The target is an ArsR family transcriptional regulator from Opitutaceae, possibly just one domain of the protein. The site considered here spans helices, strands and their connecting loops, and the binder is an antibody Fv with chains VH and VL. Every structure and binding outcome below is a computational prediction, not an assay result.

Target sequence: MSPAVLRTTILAELAGAPHGTLTQEGLLTCVCQRLPGTTLADLRQELSWLRDRRLADYVPAPLDDDARTWTITTTGRAALKQ

Starting binder: VH: EVQLVQSGAEVKKPGASVKVSCKASGYTLTDSDTYWVRQAPGQGLEWIGEILLYIDLINFNEKFKSRATLTVDTSTSTAYLELSSLRSEDTAVYYCARDGTDTYWGQGTLVTVSS VL: DIQMTQSPSSLSASVGDRVTITCKASQNINILLAWFQQKPGKAPKGLIRSASQPISGVPSRFSGSGSGTDFTLTISSLQPEDFATYYCQQDLEELLTFGQGTKVEIK

In silico complex, binder last:
Amino acid sequence: MSPAVLRTTILAELAGAPHGTLTQEGLLTCVCQRLPGTTLADLRQELSWLRDRRLADYVPAPLDDDARTWTITTTGRAALKQ
Amino acid sequence: EVQLVQSGAEVKKPGASVKVSCKASGYTLTDSDTYWVRQAPGQGLEWIGEILLYIDLINFNEKFKSRATLTVDTSTSTAYLELSSLRSEDTAVYYCARDGTDTYWGQGTLVTVSS
Amino acid sequence: DIQMTQSPSSLSASVGDRVTITCKASQNINILLAWFQQKPGKAPKGLIRSASQPISGVPSRFSGSGSGTDFTLTISSLQPEDFATYYCQQDLEELLTFGQGTKVEIK
């Protein structure tokens, strides 16, 4: 599975969610429905890539990094439309 | 040590074009979202648009879409904003900014449009 | 377009004061709000992203809070270098917009 397909799928799931937002666990669940076999490690890697480029962002979870809540940004929405 | 160094001040007549440069160092320009903002004298900040070349993304504030062009020269690590059909209300300081995990700004370029 | 309204437009304060600036969005923007500081003749500097996340190197006296439509920047103990104009920015839709700014002045 290419990183680009996973990145697009992550952004699409966020964009379709209420307020553009999903918990990281909820995001993994949604992505796995479209891309079976996606691991948490795959998701973490591509979420980091998206955040570094401001396509998505998160609210920190101080006791558990995997409890983060992810939100699509303006730039992320623009990327989907191209 | 991320730095964004912009070109010098410009004076233009109405109807002309201006091209502002933004030389980046300390990061890979094509992998970061670069956005452009302007600030008219005594006023607030106005977003112009953004470019992220890695995914071929160029996105504009609709207000500027017909007159603005954003480009990147990878060989010189320089981003450019070109604004055409200049009007007196385009007089402003123009900033480039690198957006990502952290945000860094160029020093600004004053463009003055007067007849 | 999402409009961002800051309050107050300006304020006067002394060194050591606790300063609170608010930013109100015309629509729910979740947590996609950033705060910037700008000193006269200088470029803006990022302070807070995602409503409450400090930018690296920003002093701990700066904090942000809020979600939805109402957001706050707090400076817990104002320092001489903190006299500046502060802007909020939303990042939810395809168009980024800034608040009109809040000028923090001495005395």
């Amino acid at each position: 599975m290419s990183p680009a397909v996973l990145r697009t799928t992550i952004l699409a799931e966020l964009a379709g969610a209420p307020h553009g937002t999903l918990t990281q666990e909820g995001l993994l669940t949604c992505v796995c429905q479209r891309l079976p076999g996606t691991t948490l490690a795959d998701l973490r890697q591509e979420l980091s890539w998206l955040r570094d480029r401001r396509l998505a962002d998160y609210v920190p979870a101080p006791l558990d990094d995997d409890a983060r809540t992810w939100t699509i940004t303006t730039t992320g929405r623009a990327a989907l439309k191209q | 040590e991320v730095q964004l160094v912009q070109s010098g001040a410009e004076v233009k007549k109405p109807g002309a074009s201006v091209k502002v440069s933004c030389k980046a160092s300390g990061y890979t320009l094509t992998d970061s979202d670069t956005y452009w903002v302007r600030q008219a004298p005594g006023q607030g900040l106005e977003w112009i648009g953004e470019i992220l070349l890695y995914i071929d993304l160029i996105n504009f504030n609709e207000k500027f879409k017909s007159r603005a062009t954003l480009t990147v020269d990878t060989s010189t690590s320089t981003a450019y904003l070109e604004l055409s059909s200049l009007r007196s209300e385009d007089t402003a300081v123009y900033y480039c900014a690198r957006d990502g995990t952290d945000t860094y700004w160029g020093q600004g370029t004053l463009v003055t449009v007067s007849s | 377009d999402i409009q961002m309204t800051q309050s107050p437009s300006s304020l006067s304060a002394s060194v050591g004061d606790r300063v609170t600036i608010t930013c109100k969005a015309s629509q729910n923007i979740n947590i996609l709000l950033a705060w910037f500081q700008q000193k006269p003749g200088k470029a803006p500097k990022g302070l807070i992203r995602s409503a409450s996340q400090p930018i690296s190197g920003v002093p701990s006296r700066f904090s942000g809070s809020g979600s939805g439509t109402d957001f706050t920047l707090t400076i817990s103990s104002l320092q001489p270098e903190d006299f500046a104009t502060y802007y909020c920015q939303q990042d939810l839709e395809e168009l980024l917009t800034f608040g009109q700014g809040t000028k923090v002045e001495i005395k």

Numbering runs sequentially along each chain, without an antibody numbering scheme. Binder residues carry a VH or VL label, and all others belong to the target. Each candidate is built on and compared with the baseline, the best design so far. Initially this is the starting binder, which has no reliably modelled position on the target.

The first candidate is VL I31V/D91G, which shortens Ile31 in CDR-L1 and removes the acidic side chain of Asp91 in CDR-L3. Neither has known contacts. Carrying these substitutions, the binder is predicted to bind less well than the baseline. Its placement remains uncertain, so contacts cannot explain the loss, and the baseline stays.

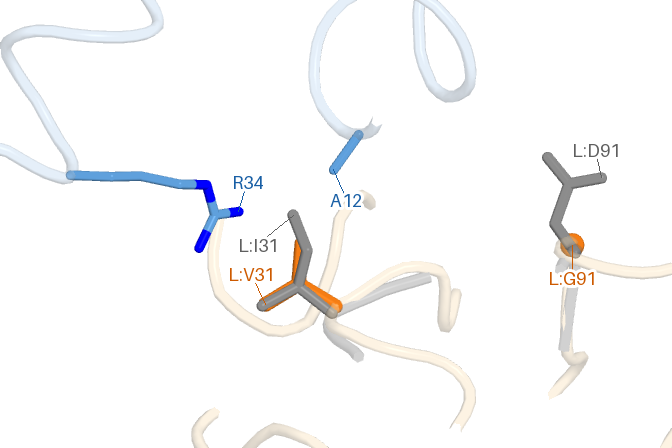
VL I31V/D91G overlaid near target Ala12 and Arg34, with old side chains gray, new ones orange and target residues blue. Here and below, any dashes link polar atoms that lie close in one sampled model; some don't hold up in repeat predictions, and the text doesn't count them.

Next, VL Q53S/E94P replaces Gln53 in CDR-L2 and Glu94 in CDR-L3, also without assignable partners. The computed verdict is an impaired binder. Proline restricts a loop and removes a backbone hydrogen-bond donor, but with no dependable pose that is only a possible cause.

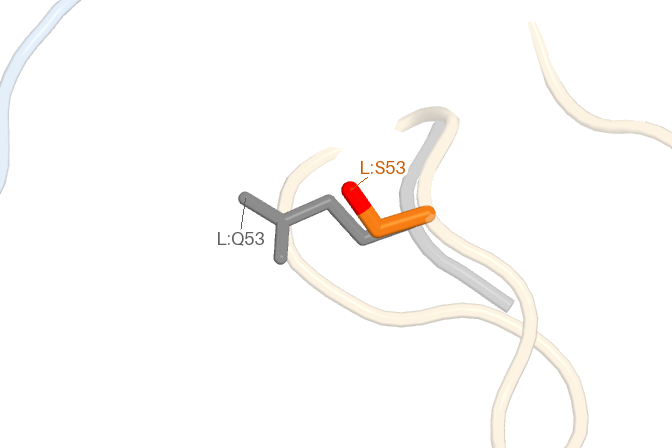
VL Q53S in an overlay, with no target residue close enough to draw.

VH D99S with VL D91E removes an acid from CDR-H3 and lengthens one in CDR-L3. The old residues' contacts are unknown. Should the binder carry both, its affinity is expected to fall. No trustworthy interface emerges to show why, and both are dropped.

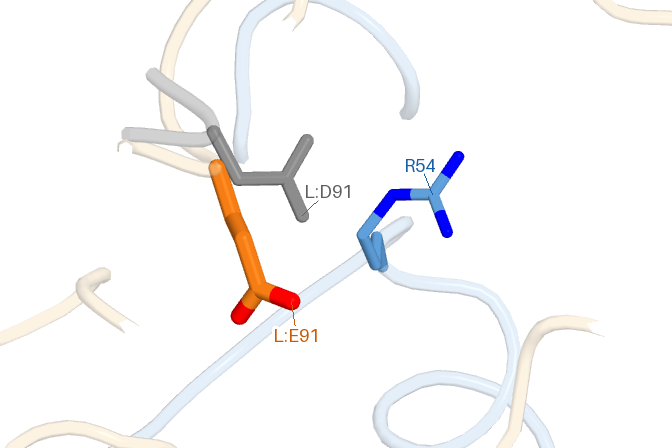
VL D91E in an overlay beside target Arg54.

VL L32I/D91G moves the branch point of CDR-L1 Leu32, whose partners are likewise unknown, and again strips the side chain from VL Asp91. With this pair, modelled binding is weaker and the pose is still unresolved. Every change at VL 91 so far accompanies a loss, though always alongside another substitution.

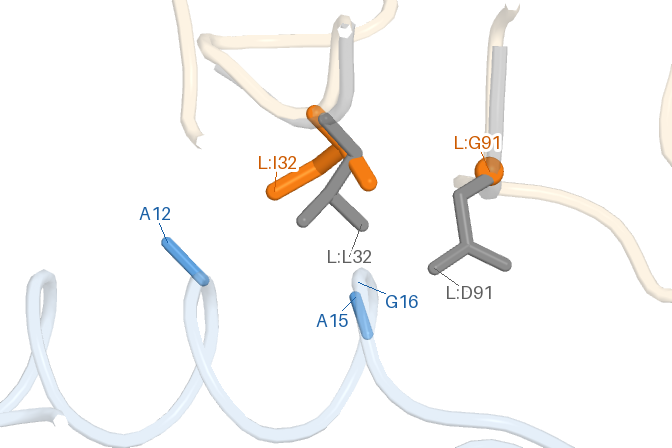
VL L32I/D91G in an overlay near target Ala12, Ala15 and Gly16.

VH Y54F/L57I makes conservative changes to Tyr54 and Leu57 in CDR-H2, neither yet placed against the target. The predicted verdict is again an impaired binder. There is no reliable structure to interpret, and the starting design remains the baseline.

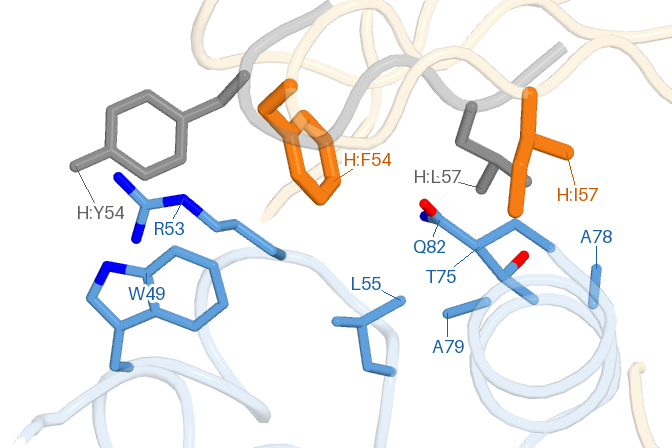
VH Y54F/L57I with target residues including Trp49, Leu55, Ala78 and Gln82.

VL I31F/Q53S puts an aromatic ring in place of Ile31 and a small serine in place of Gln53, both without established contacts. With these substitutions, predicted affinity rises, and the candidate becomes the baseline. A well-defined pose now appears. VL Phe31 lies against Tyr58, Val59, Thr69 and Thr71 on the target's strands, while VL Ser53 only grazes Pro60. A broad ring plausibly covers this surface better than isoleucine or valine can, although its contribution is not separated from the serine's.

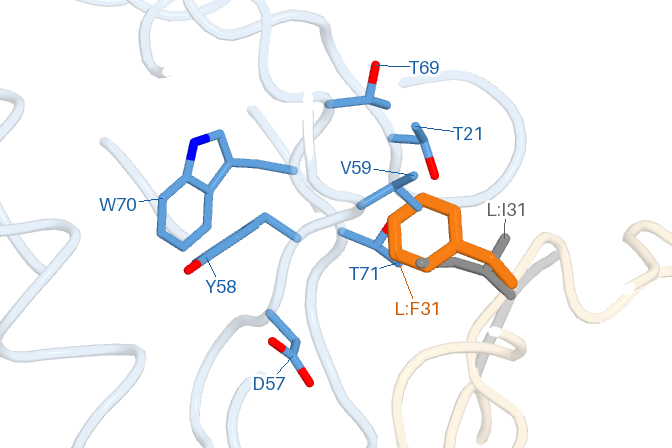
VL I31F among target Tyr58, Val59, Thr69, Thr71 and their neighbors.

The next candidate combines VH D33T with VL L32E. In the baseline, VH Asp33 of CDR-H1 forms a salt bridge with Arg54, and VL Leu32 rests on Thr71 and Thr73. Carrying both changes, the binder is greatly impaired in predicted binding and is set aside. The pose becomes uncertain again. Threonine cannot replace the charge pairing, and glutamate brings a charge that is costly to bury into a packing position, so either could be responsible.

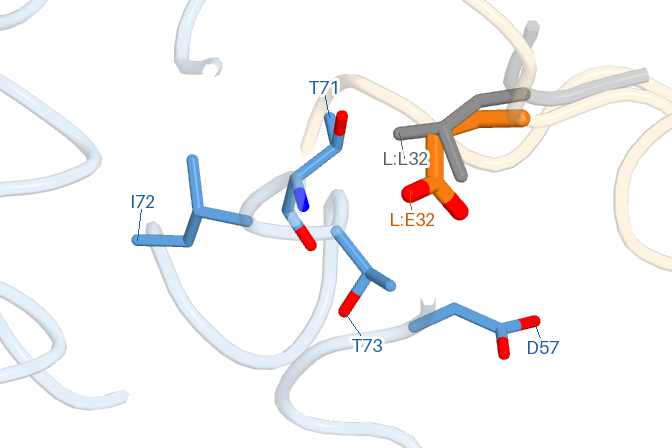
VL L32E overlaid near target Asp57, Thr71, Ile72 and Thr73.

VL N28I/S50D alters Asn28, which leans on His19, and CDR-L2 Ser50, which hydrogen-bonds to Asp57 and the Tyr58 backbone. The computed verdict is a roughly equivalent binder, so the baseline is kept. VL Ile28 still meets His19. VL Asp50 gains a salt bridge to Arg54 but sits near the like charge of Asp57, and VH Asp33, Glu50 and Asp99 lose their bridges to Arg54. The new acid seems to exchange interactions without adding net benefit.

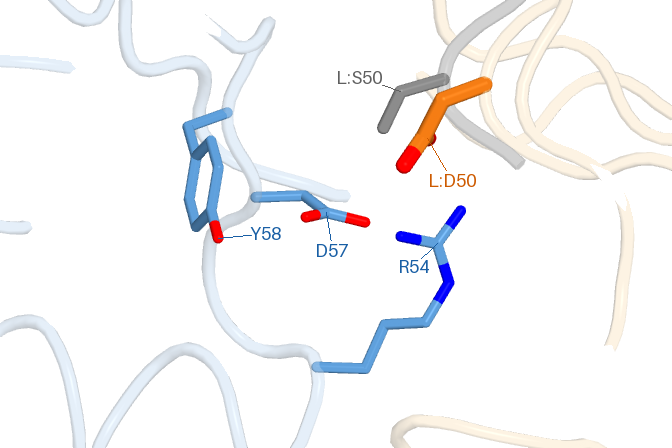
VL S50D with target Arg54, Asp57 and Tyr58.

VH L52Y/Y54N changes Leu52, which lightly brushes Arg53 and Leu55, and Tyr54, which packs against Trp49. Should the binder carry this pair, its affinity is expected to fall, and the baseline stands. The candidate has no dependable pose. Losing the aromatic partner of Trp49 is a plausible cause, though the tyrosine at VH 52 may also fit poorly.

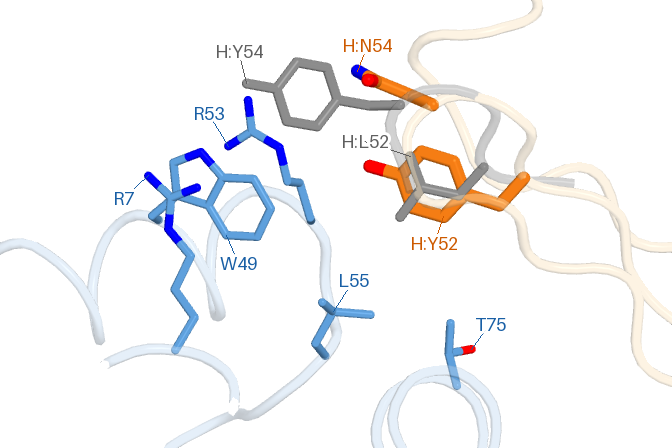
VH L52Y/Y54N with target residues including Trp49, Arg53 and Leu55.

VH Y54K with VL D91I replaces that same partner of Trp49 along with a well-connected acid. VL Asp91 bridges to Arg54, packs against Thr73 and hydrogen-bonds to Thr74 through both side chain and backbone. So modified, the binder is predicted to be far weaker, and it is discarded. Its placement is no longer reliable. Isoleucine cannot make the acid's polar side-chain contacts, and lysine is a poor substitute for a ring, so both changes probably cost something.

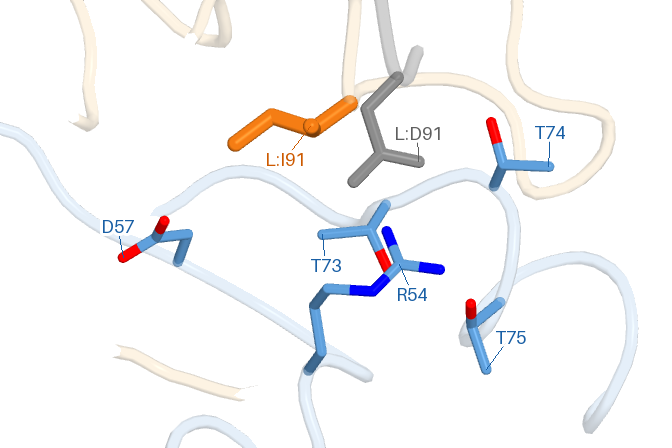
VL D91I overlaid near target Arg54, Asp57, Thr73, Thr74 and Thr75.

VL F31Y/L96K adds a hydroxyl to the ring lying on the target's strands and puts a charge at Leu96, which sits at the edge of contact with Arg54 and Thr74. The modelled verdict is an impaired binder, leaving the baseline unchanged. No clear pose survives. The lysine may repel Arg54, or the hydroxyl may be hard to accommodate, and this pair cannot distinguish the two.

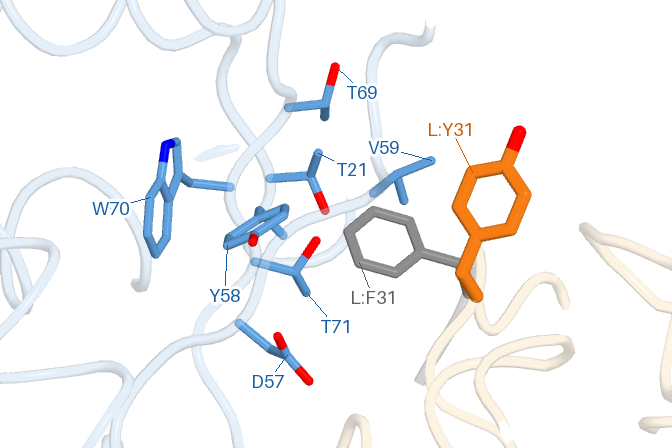
VL F31Y among target Tyr58, Val59, Thr69, Thr71 and their neighbors.

VH S32Y with VL L92Y introduces two tyrosines. VH Ser32 has no persistent target contact, and VL Leu92 hydrogen-bonds to Arg77 through its backbone. With both in place, predicted affinity rises sharply, and this becomes the baseline. VH Tyr32 packs against Asp52 and Arg53, VL Tyr92 keeps the backbone bond, and the VL Glu94 backbone gains a bond to Thr74. Filling unused space at VH 32 is an attractive explanation, but neither tyrosine is tested alone. There are costs too: VH Asp33 and Glu50 lose their bridges to Arg54, VL Asn30 loses its bond to Thr21, and VL Arg49 comes close to the like-charged Arg54.

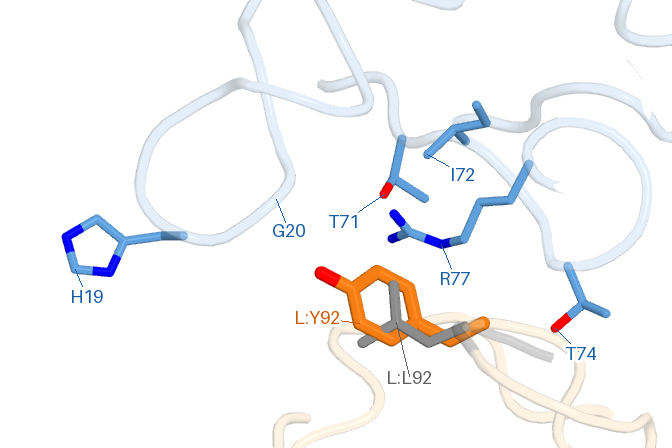
VL L92Y with target residues including His19, Thr71, Thr74 and Arg77.

VH L52N with VL S50K changes a leucine that now just reaches Leu55 and the serine bonded to Asp57 and the Tyr58 backbone. Carrying these substitutions, the binder is much poorer in computed binding and is not kept. VH Asn52 makes no steady contact. VL Lys50 bridges to Asp57 and retains the Tyr58 bond, but approaches the positive Arg51, while VL Arg49 loses its own bridge to Asp57. The packing of VH Tyr32 on Asp52 and the VL Glu94 bond also go. These disruptions apparently outweigh the new bridge and some added contacts elsewhere.

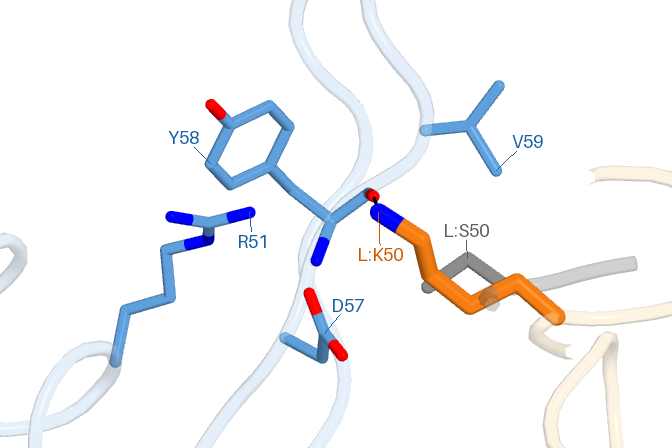
VL S50K with target Arg51, Asp57, Tyr58 and Val59.

VH G100D with VL Y92K replaces a CDR-H3 glycine that skims the stretch from Arg51 to Arg54 and the tyrosine whose backbone bonds to Arg77. The predicted verdict is a severely impaired binder, so the baseline holds. VL Lys92 keeps that bond, and VH Asp100 makes only marginal contact with Asp52 and Arg54. VH Thr101 loses its hydrogen bond to Asp52, and VL Glu94 its bond to Thr74. An acid near Asp52 may disturb the loop, while lysine may be unwelcome beside Arg77.

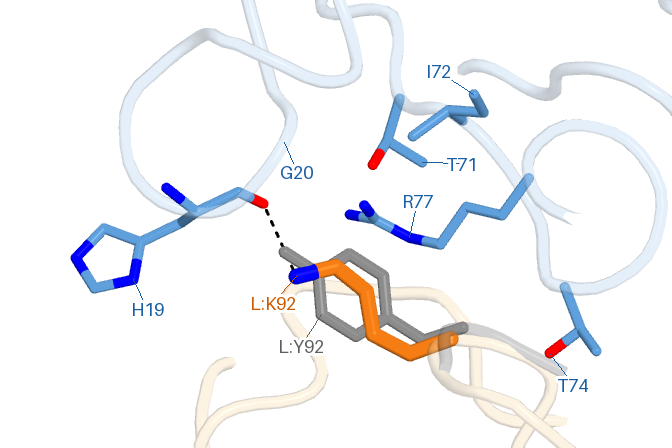
VL Y92K with target residues including His19, Thr71, Thr74 and Arg77.

VH D31E/L52F lengthens Asp31, whose backbone hydrogen-bonds to Arg53, and enlarges the leucine just within reach of Leu55. Should the binder carry both, its affinity is expected to rise, and the candidate becomes the baseline. VH Glu31 preserves the backbone bond, and VH Phe52 packs against Arg53 and Leu55. New hydrogen bonds join VH Tyr32 to Asp52, VL Asn30 to Thr21, and VL Tyr92 to the His19 backbone. The ring probably fills a gap left by leucine, though the glutamate may contribute. Tyrosine here accompanied a loss, but that candidate also gave up VH Tyr54.

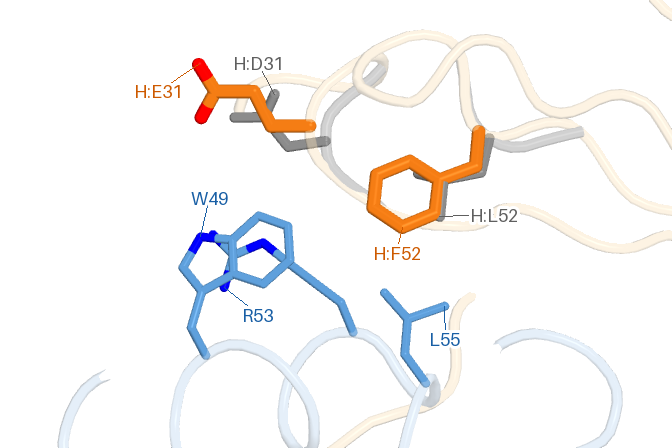
VH D31E/L52F with target Trp49, Arg53 and Leu55.

This design is the best overall, carrying VH D31E/S32Y/L52F and VL I31F/Q53S/L92Y. It has a confidently modelled interface and is predicted to bind far better than the start.

Final binder: VH: EVQLVQSGAEVKKPGASVKVSCKASGYTLTEYDTYWVRQAPGQGLEWIGEIFLYIDLINFNEKFKSRATLTVDTSTSTAYLELSSLRSEDTAVYYCARDGTDTYWGQGTLVTVSS VL: DIQMTQSPSSLSASVGDRVTITCKASQNINFLLAWFQQKPGKAPKGLIRSASSPISGVPSRFSGSGSGTDFTLTISSLQPEDFATYYCQQDYEELLTFGQGTKVEIK

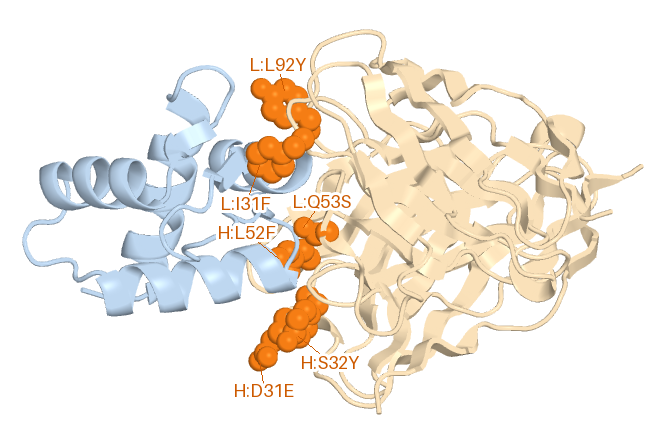
The final complex, with the target pale blue, the binder pale orange and side chains differing from the start shown as orange spheres.

The predictions favor aromatic side chains around a polar center. VL Phe31 covers the strand surface at Tyr58, Val59, Thr69 and Thr71, supported by VL Leu32, while VL Tyr92 packs against His19 and Thr71. Across the site, VH Tyr32 and Phe52 cover Asp52, Arg53 and Leu55, and VH Tyr54 meets Trp49. At the center, Arg54 is best served by acids: VH Asp33, VH Glu50 and VL Asp91 all bridge to it in the final model. Asp57 pairs with VL Arg49 and the small, neutral VL Ser50, while VH Thr101 bonds to Asp52 and the CDR-L3 backbone bonds to Thr74 and Arg77.

The predictions disfavor replacing VL Asp91 or VH Tyr54, adding charge at VL 32, 92 or 96 or VH 100, and placing lysine at VL 50, where aspartate also brings no net gain. Because every substitution comes paired with another, these are inferred preferences. In these models, an added salt bridge is no guarantee of improvement, and each gain comes with a new ring against the target.